Designing a nanobody against a GP-PDE domain protein

A tryptophan sits in a helix on the target, a GP-PDE domain-containing protein from Chloroflexota, among mostly nonpolar neighbours. The binder that faces this patch is a 118-residue nanobody.

Target: MHPYADDASEGVAALIRKRNLYDQVIVSSFNPITLLKMRHLDPRIALGVLYDASMPAFLRKIWAGPPLRPEAQHPHHTLIDAEFMAWARSLPAAVNTWTVNEVEEARRLAALGVDVIITDVPDQIMMGLASPAISPA

Starting binder: QVQLQESGGGLVQPGGSLRLSCIASGRTSDAFLFGWFRQVPGKERTFVSGIFSYNDSTYYVNSVKGRFTISRDRAKNTVYLQMNSLKPEDTAVYYCAAVGFENYPIYWGQGTQVTVSS

Predicted starting complex, target first:
């Protein structure tokens, strides 16, 4: 779990408001309490809940609904299969997955209909998604 | 680190009501969620309802919405589950639970039997 960023929350909210960045920024955290604080500070700020396999499934469902109702879910890519996407599509939240650094995994996730692929190597991922051919073995 | 003790289970007719109580002790500030799970023999424990420590917001699974109410008395360190309009399918052992930060450890009570039978 990342450290709670209490001091940063108010600063981030102030910056988004001053620069009118609401359409350009999503604030995400592994700490749901930080996200609830952000919602209180400025409900116009888009929120993403980050999670991996360590979050039990019942909590994933809780955080997808009230009281948080995030604009996006940010699951670790290994949690995503057809069953996951069927559930996620029943909610208005986007599915933005991380951290995908292998082209074949990116192709699998794109085929499942994720909204965003978060990657350390965007040039490689974008090139791989644009091309049906992978280098021959 | 968190100790939980349930009470209030029993036998009740369909349509009846019961109120479960759960006294929390120990390092209760380590939990962000207190709640109730239930277990039918031969099945896994399933989540029923929870209340967030931060702001007392509540969550209910669909099968109990409108019939069950979770609440908390902070002065008594007690979480309640008011169960109304009980149905035979609500029969189970009910466990109080506390969910902590860092890898989401779940601290369990001993369980209390609720039986709904005509």
């Amino acid at each position: 779990m990342h450290p709670y960023a209490d001091d940063a929350s108010e600063g981030v909210a102030a910056l988004i408001r001053k620069r009118n960045l609401y359409d350009q920024v999503i604030v995400s955290s592994f700490n749901p309490i930080t996200l609830l604080k952000m919602r209180h500070l400025d409900p116009r700020i888009a929120l993403g809940v980050l999670y991996d396999a360590s979050m039990p499934a019942f909590l994933r469902k809780i955080w997808a609904g009230p009281p948080l109702r995030p604009e996006a879910q940010h699951p670790h890519h290994t949690l995503i299969d057809a069953e996951f996407m069927a559930w996620a599509r029943s909610l208005p939240a986007a599915v933005n997955t991380w951290t995908v650094n292998e082209v074949e995994e990116a192709r699998r996730l794109a085929a499942l209909g994720v909204d965003v692929i978060i990657t350390d190597v965007p040039d490689q991922i974008m090139m791989g998604l644009a091309s049906p051919a992978i280098s021959p073995a | 680190q968190v100790q939980l003790q349930e009470s209030g289970g029993g036998l009740v007719q369909p349509g009846g009501s019961l109120r479960l109580s759960c006294i929390a002790s120990g390092r209760t500030s380590d939990a962000f969620l207190f709640g109730w799970f239930r277990q039918v023999p031969g099945k896994e424990r399933t989540f029923v309802s929870g209340i967030f420590s931060y702001n007392d917001s509540t969550y209910y699974v669909n099968s109990v919405k409108g019939r069950f109410t979770i609440s908390r008395d902070r002065a008594k360190n007690t979480v309640y589950l008011q169960m109304n309009s009980l149905k035979p399918e609500d029969t189970a052992v009910y466990y109080c639970a506390a969910v902590g930060f860092e890898n989401y450890p779940i601290y369990w009570g001993q369980g209390t039997q609720v039986t709904v039978s005509s």

Numbering runs sequentially along each chain rather than by an antibody scheme. All structures here are modelled, and every verdict on binding is a prediction drawn from them, not a measurement.

The tryptophan is target W63, on a helical stretch with F58, L59, K61 and I62. Helical I33, L36 and K37 lie nearby, as do loops carrying S54, M55, P56, P66 and P67. The nanobody meets the site with all three CDR loops and framework residues F37 and F47. Each design changes the binder and is compared with the reference, the best design so far.

1. Are V99I and F101K, both in CDR3, predicted to make the binder hold more tightly than the reference? Result: No; predicted binding is weaker. I99 touches target F58 as the valine does, and K101 replaces the ring against target I33, but binder Y54 loses I33. A charge beside a nonpolar residue may be unwelcome, or the isoleucine too bulky. The starting binder remains the reference.

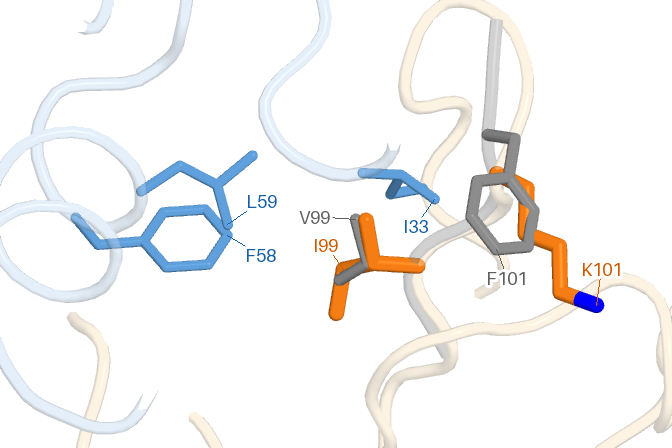
F101K and V99I near target I33, F58 and L59, with the old binder laid onto the new pose, old side chains gray, new ones orange and target residues blue. In every panel, a dashed line is a polar contact in that particular model; the text follows the consensus of the predictions, so the two can differ.

2. What verdict describes the predicted effect of F32N in CDR1 with Y104F in CDR3? Result: Decline, and a large one. In the reference, binder F32 rests on target L59 and W63, while binder Y104 covers target S54, M55, P56 and L59. The variant gives up a ring and a hydroxyl, and cannot be placed reliably on the target. Either loss could matter.

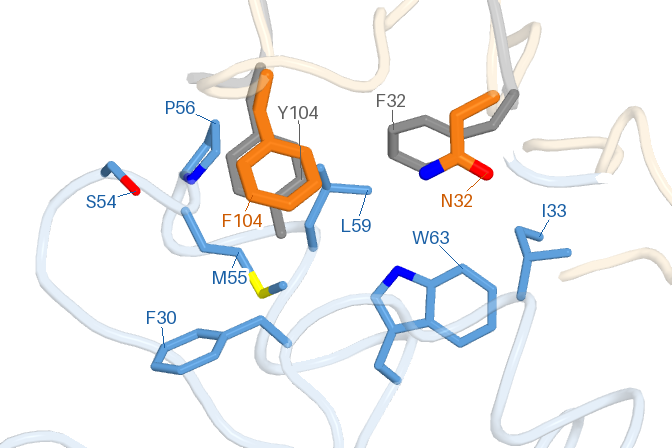
Y104F and F32N with target M55, P56, L59 and W63.

3. Does Y59M in CDR2, together with Y104H, make a stronger or weaker binder? Result: Much weaker, by prediction. The reference sets binder Y59 against target I62. Methionine is more flexible than tyrosine, and histidine smaller and more polar, so both may cover nonpolar surface less well. The model offers no dependable arrangement in which to check.

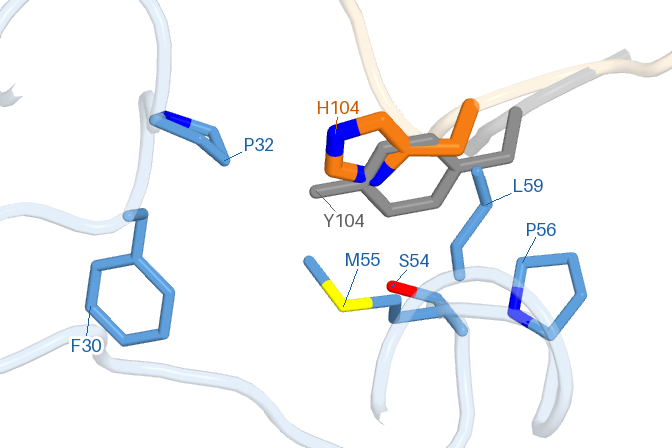
Y104H beside target S54, M55, P56 and L59.

4. A quick check on F32N with Y59F: gain, loss or wash? Result: A predicted loss. Binder N32 touches target I33 instead of L59 and W63. Binder F59 keeps target I62, and binder V99 picks up target L59. A small amide is plausibly a poor substitute for a ring beside tryptophan. The milder decline than in design 2 casts suspicion on Y104F there, though Y59F also differs.

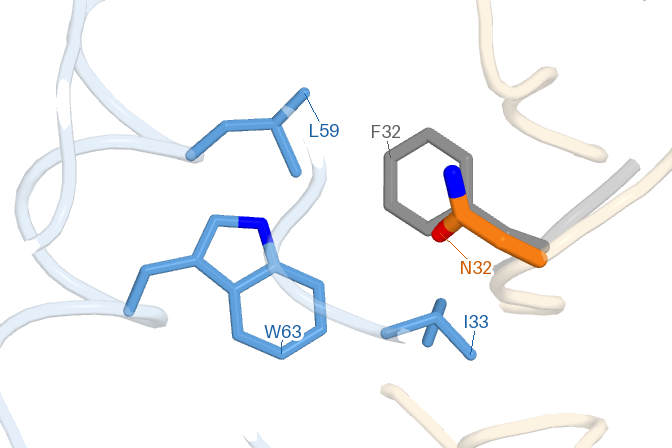
F32N among target I33, L59 and W63.

5. Is binding lost with F52I in CDR2 and Y104W? Result: No, it is predicted to be gained. Binder I52 keeps target W63 and P67 but lets go of I62. The broader W104 retains the tyrosine's partners and adds target P32, while binder Y59 reaches target P66. A more compact residue at 52 may let CDR2 settle better, or the larger ring may help. Both changes enter the new reference.

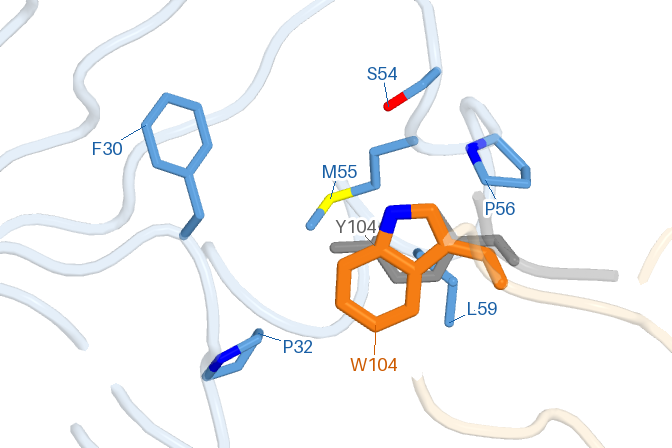
Y104W with target P32, S54, M55, P56 and L59.

6. Do Y54Q and Y59Q, both in CDR2, tighten binding? Result: No; binding is predicted to be weaker. In this reference, binder Y54 leans on target Y4 and makes a backbone hydrogen bond to it, whereas Q54 only grazes target I33 and L36. Binder Y59 spans target K61, I62, P66 and P67; Q59 keeps I62 and hydrogen-bonds to the backbone of P66. Binder I52 also loses P67. The new bond apparently cannot repay the lost nonpolar contact.

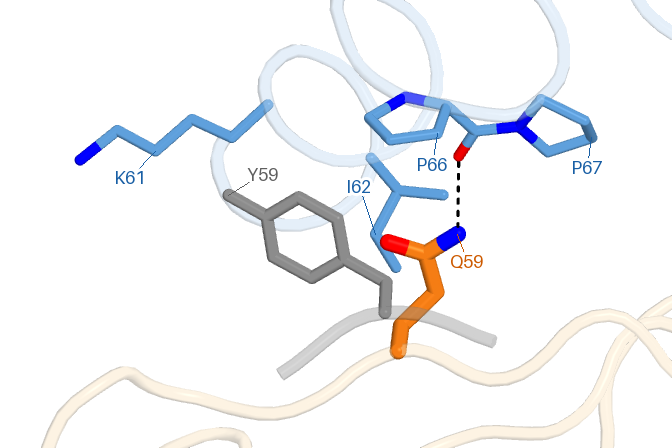
Y59Q facing target K61, I62, P66 and P67.

7. What is expected of Y54M with I106F in CDR3? Result: Decline, a steep one. The changes remove the ring beside target Y4 and enlarge binder I106, which sits against target F58. With binder F37, F47 and V99 already around F58, crowding is conceivable, but the variant's placement is too uncertain to tell.

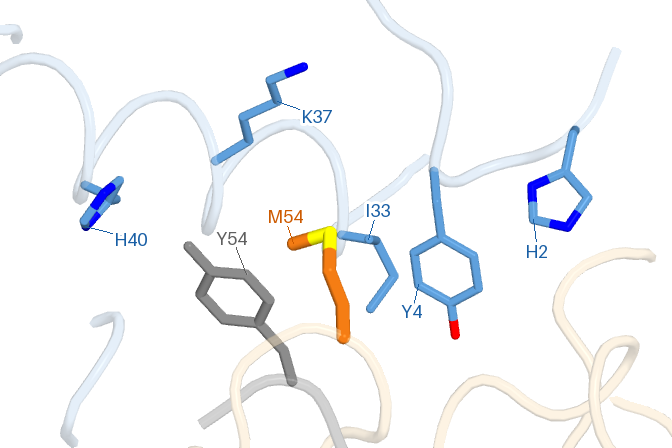
Y54M near target Y4, I33 and K37.

8. Is a binder with Y59D and W104M stronger or weaker than the reference? Result: Far weaker, as modelled, and without a trustworthy position on the target. Aspartate brings a short, charged side chain to where tyrosine covers target I62, P66 and P67, and methionine replaces the flat ring over target M55 and P56. Both plausibly fit these surfaces poorly.

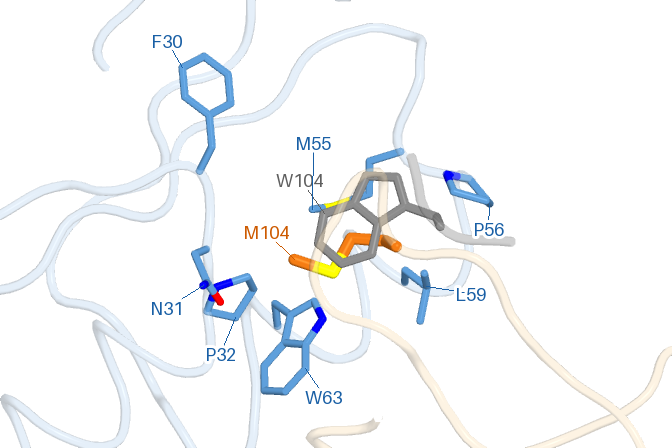
W104M by target P32, M55, P56 and L59.

9. Gain, loss or wash for T58V in CDR2 with W104Y? Result: A predicted gain. Binder V58, like the threonine, only brushes target P67. The restored Y104 gives up target P32 and keeps S54, M55, P56 and L59. These contacts do not explain the improvement, though they suggest that reaching P32 is dispensable. This design becomes the reference, carrying F52I and T58V.

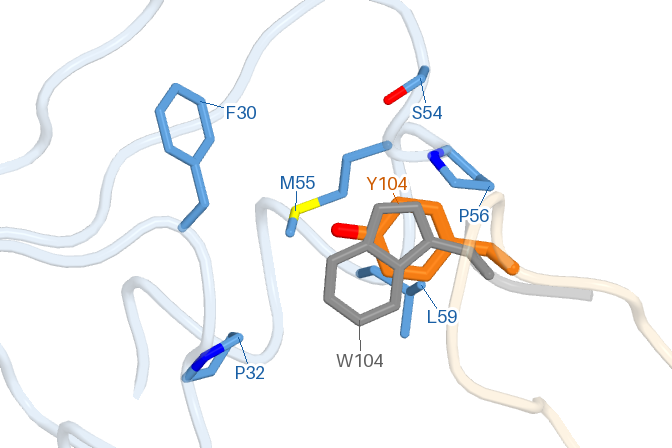
W104Y alongside target P32, S54, M55, P56 and L59.

10. Do L33R in CDR1 and I106M cost any binding? Result: Yes, predicted binding falls sharply, and no convincing complex emerges. In the reference, binder L33 lies just within reach of target L59 and I62, and binder I106 meets target F58. Arginine would bring charge to this greasy surface, while methionine trades a branched shape for a floppy one.

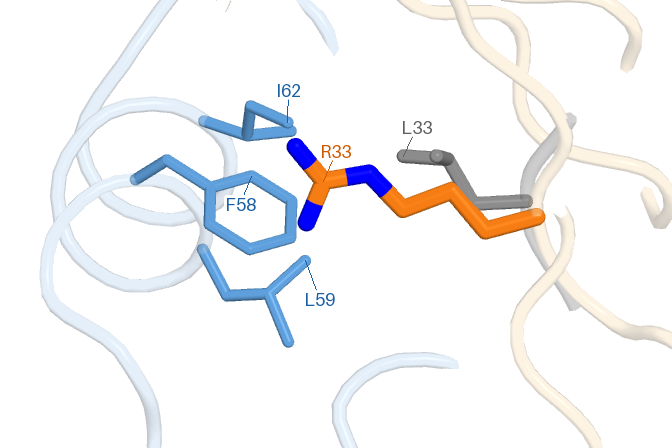
L33R near target F58, L59 and I62, with the variant laid onto the earlier design's pose.

11. Does the variant with S53V in CDR2 and F101N bind more tightly? Result: No, predicted binding is essentially unchanged. Neither serine nor valine at binder position 53 touches the target consistently, and N101 loses the phenylalanine's contact with target I33. That contact seems expendable, so the decline in design 1 probably involves more than a missing ring. The reference stays.

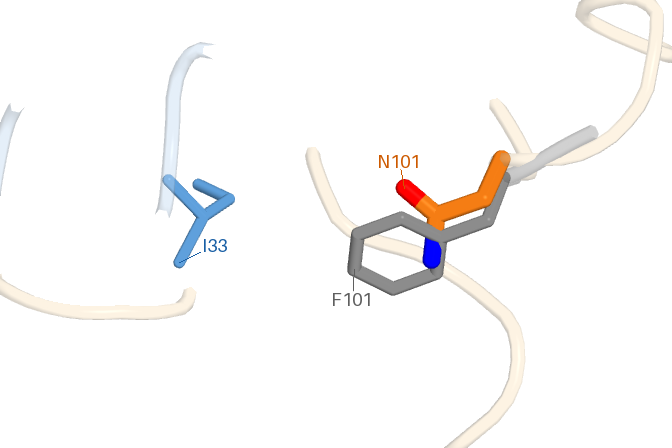
F101N and target I33.

12. Which word fits the predicted effect of I52L with Y54W? Result: Decline, by a wide margin. Binder L52 still meets target W63. Binder Y54 now lies along target I33, L36 and K37 in the reference, and W54 keeps I33 and L36 but not K37. Binder S57 loses target P67, and binder Y59 loses K61 and P66. The altered shapes seem to unseat neighbouring parts of CDR2.

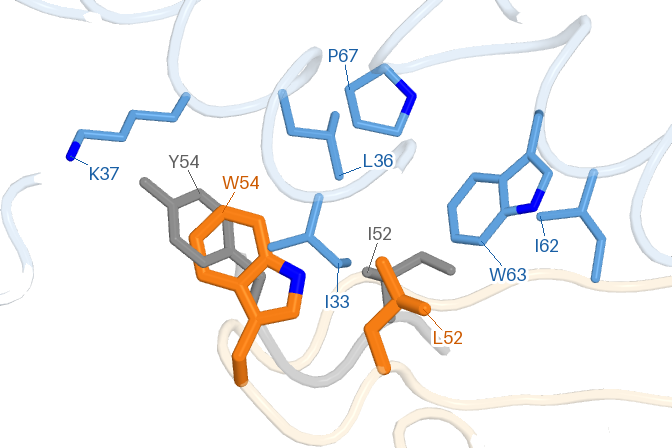
Y54W and I52L with target I33, L36, K37 and W63.

13. Stronger or weaker with L33V and V99N? Result: Much weaker in the prediction, which leaves the binder's position unresolved. Valine shortens binder L33, at the fringe of target L59 and I62, and asparagine puts an amide where binder V99 meets target F58. Burying a polar group against that ring could be costly.

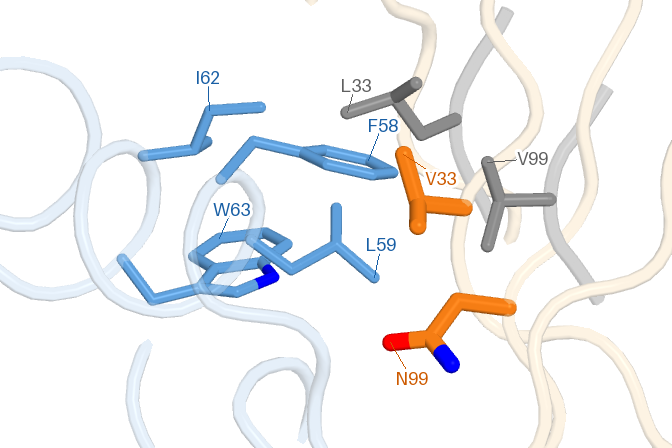
V99N and L33V near target F58, L59 and I62.

14. Are I52Y and Y59M a gain, a loss or a wash? Result: A heavy predicted loss. Binder Y52 adds target L36 and P67 to W63, and binder Y104 gains a hydrogen bond to the backbone of target F30. But binder M59 keeps only I62 of the tyrosine's partners, and binder F47 and V99 both leave target F58. New contacts seem a poor exchange for loosening the hold on F58 and the proline loop.

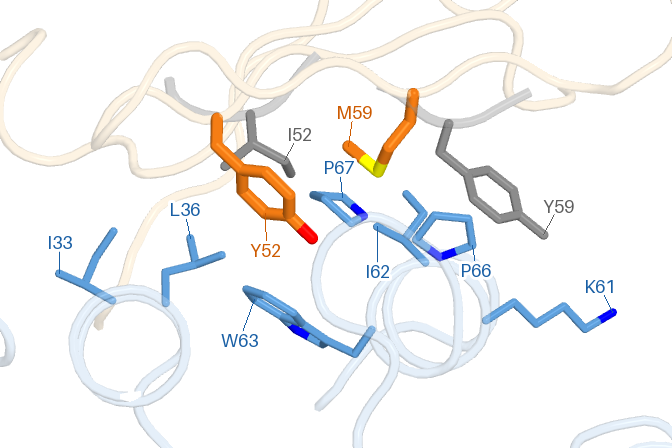
I52Y and Y59M with target L36, I62, W63, P66 and P67.

15. Is binding lost with L33H and N55R, the latter in CDR2? Result: Yes, it is predicted to drop steeply. In the reference, binder L33 skims target L59 and I62, and binder N55 skims target L36. The variant has no credible docked structure, and such light contacts explain little. Leucine may help support the binder's own loops.

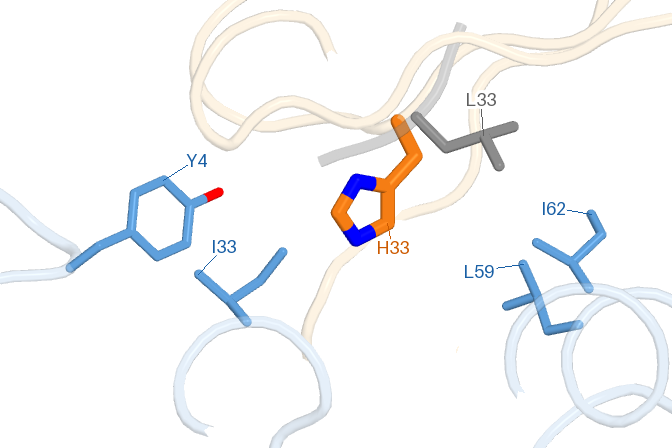
L33H near target L59 and I62.

16. Do S57N in CDR2 and Y104N give tighter binding? Result: No; modelled binding is far weaker, with no settled placement. Asparagine is bulkier than binder S57, which sits against target P67, and much smaller than binder Y104, so it probably leaves target M55, P56 and L59 poorly covered.

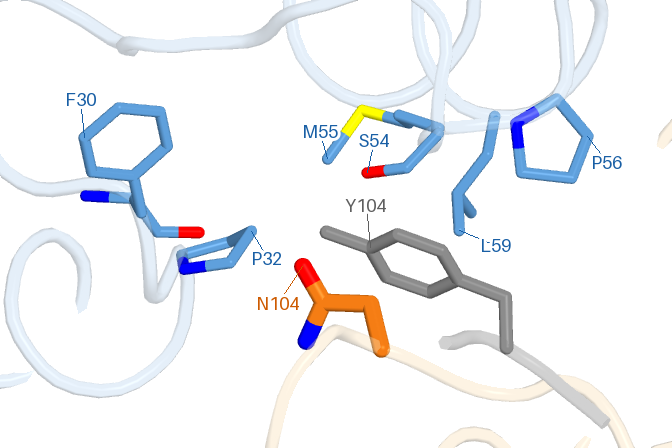
Y104N with target S54, M55, P56 and L59.

The best binder is design 9, which differs from the start by F52I and T58V. It is predicted to bind far better, with a confidently modelled interface, though neither change is tested alone.

Final binder: QVQLQESGGGLVQPGGSLRLSCIASGRTSDAFLFGWFRQVPGKERTFVSGIISYNDSVYYVNSVKGRFTISRDRAKNTVYLQMNSLKPEDTAVYYCAAVGFENYPIYWGQGTQVTVSS

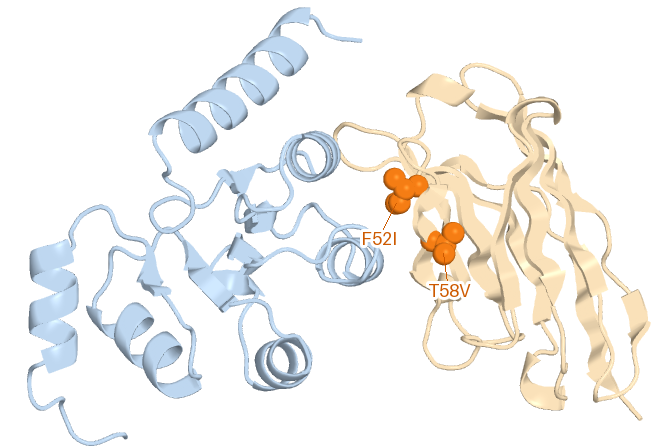
The whole final complex, target pale blue and binder pale orange, with the side chains that differ from the start as orange spheres.

What does this target want? The predictions favor close nonpolar coverage. Binder F37, F47, V99 and I106 surround target F58, while binder F32 and a compact I52 meet target W63. Tyrosines suit the flanks: binder Y54 along target I33, L36 and K37, binder Y59 across target K61, I62, P66 and P67, and binder Y104 over target S54 to P56 and L59. Tryptophan is the only other residue at binder 104 to appear in an improved design. The predictions also favor keeping binder L33, S57 and V58, whereas binder positions 53 and 101 look more tolerant.

Because changes come in pairs, the cautions are inferences: avoid charged or small polar side chains in the nonpolar core, replacements for the tyrosines that lack a ring, and extra bulk that disturbs CDR2 or the hold on target F58.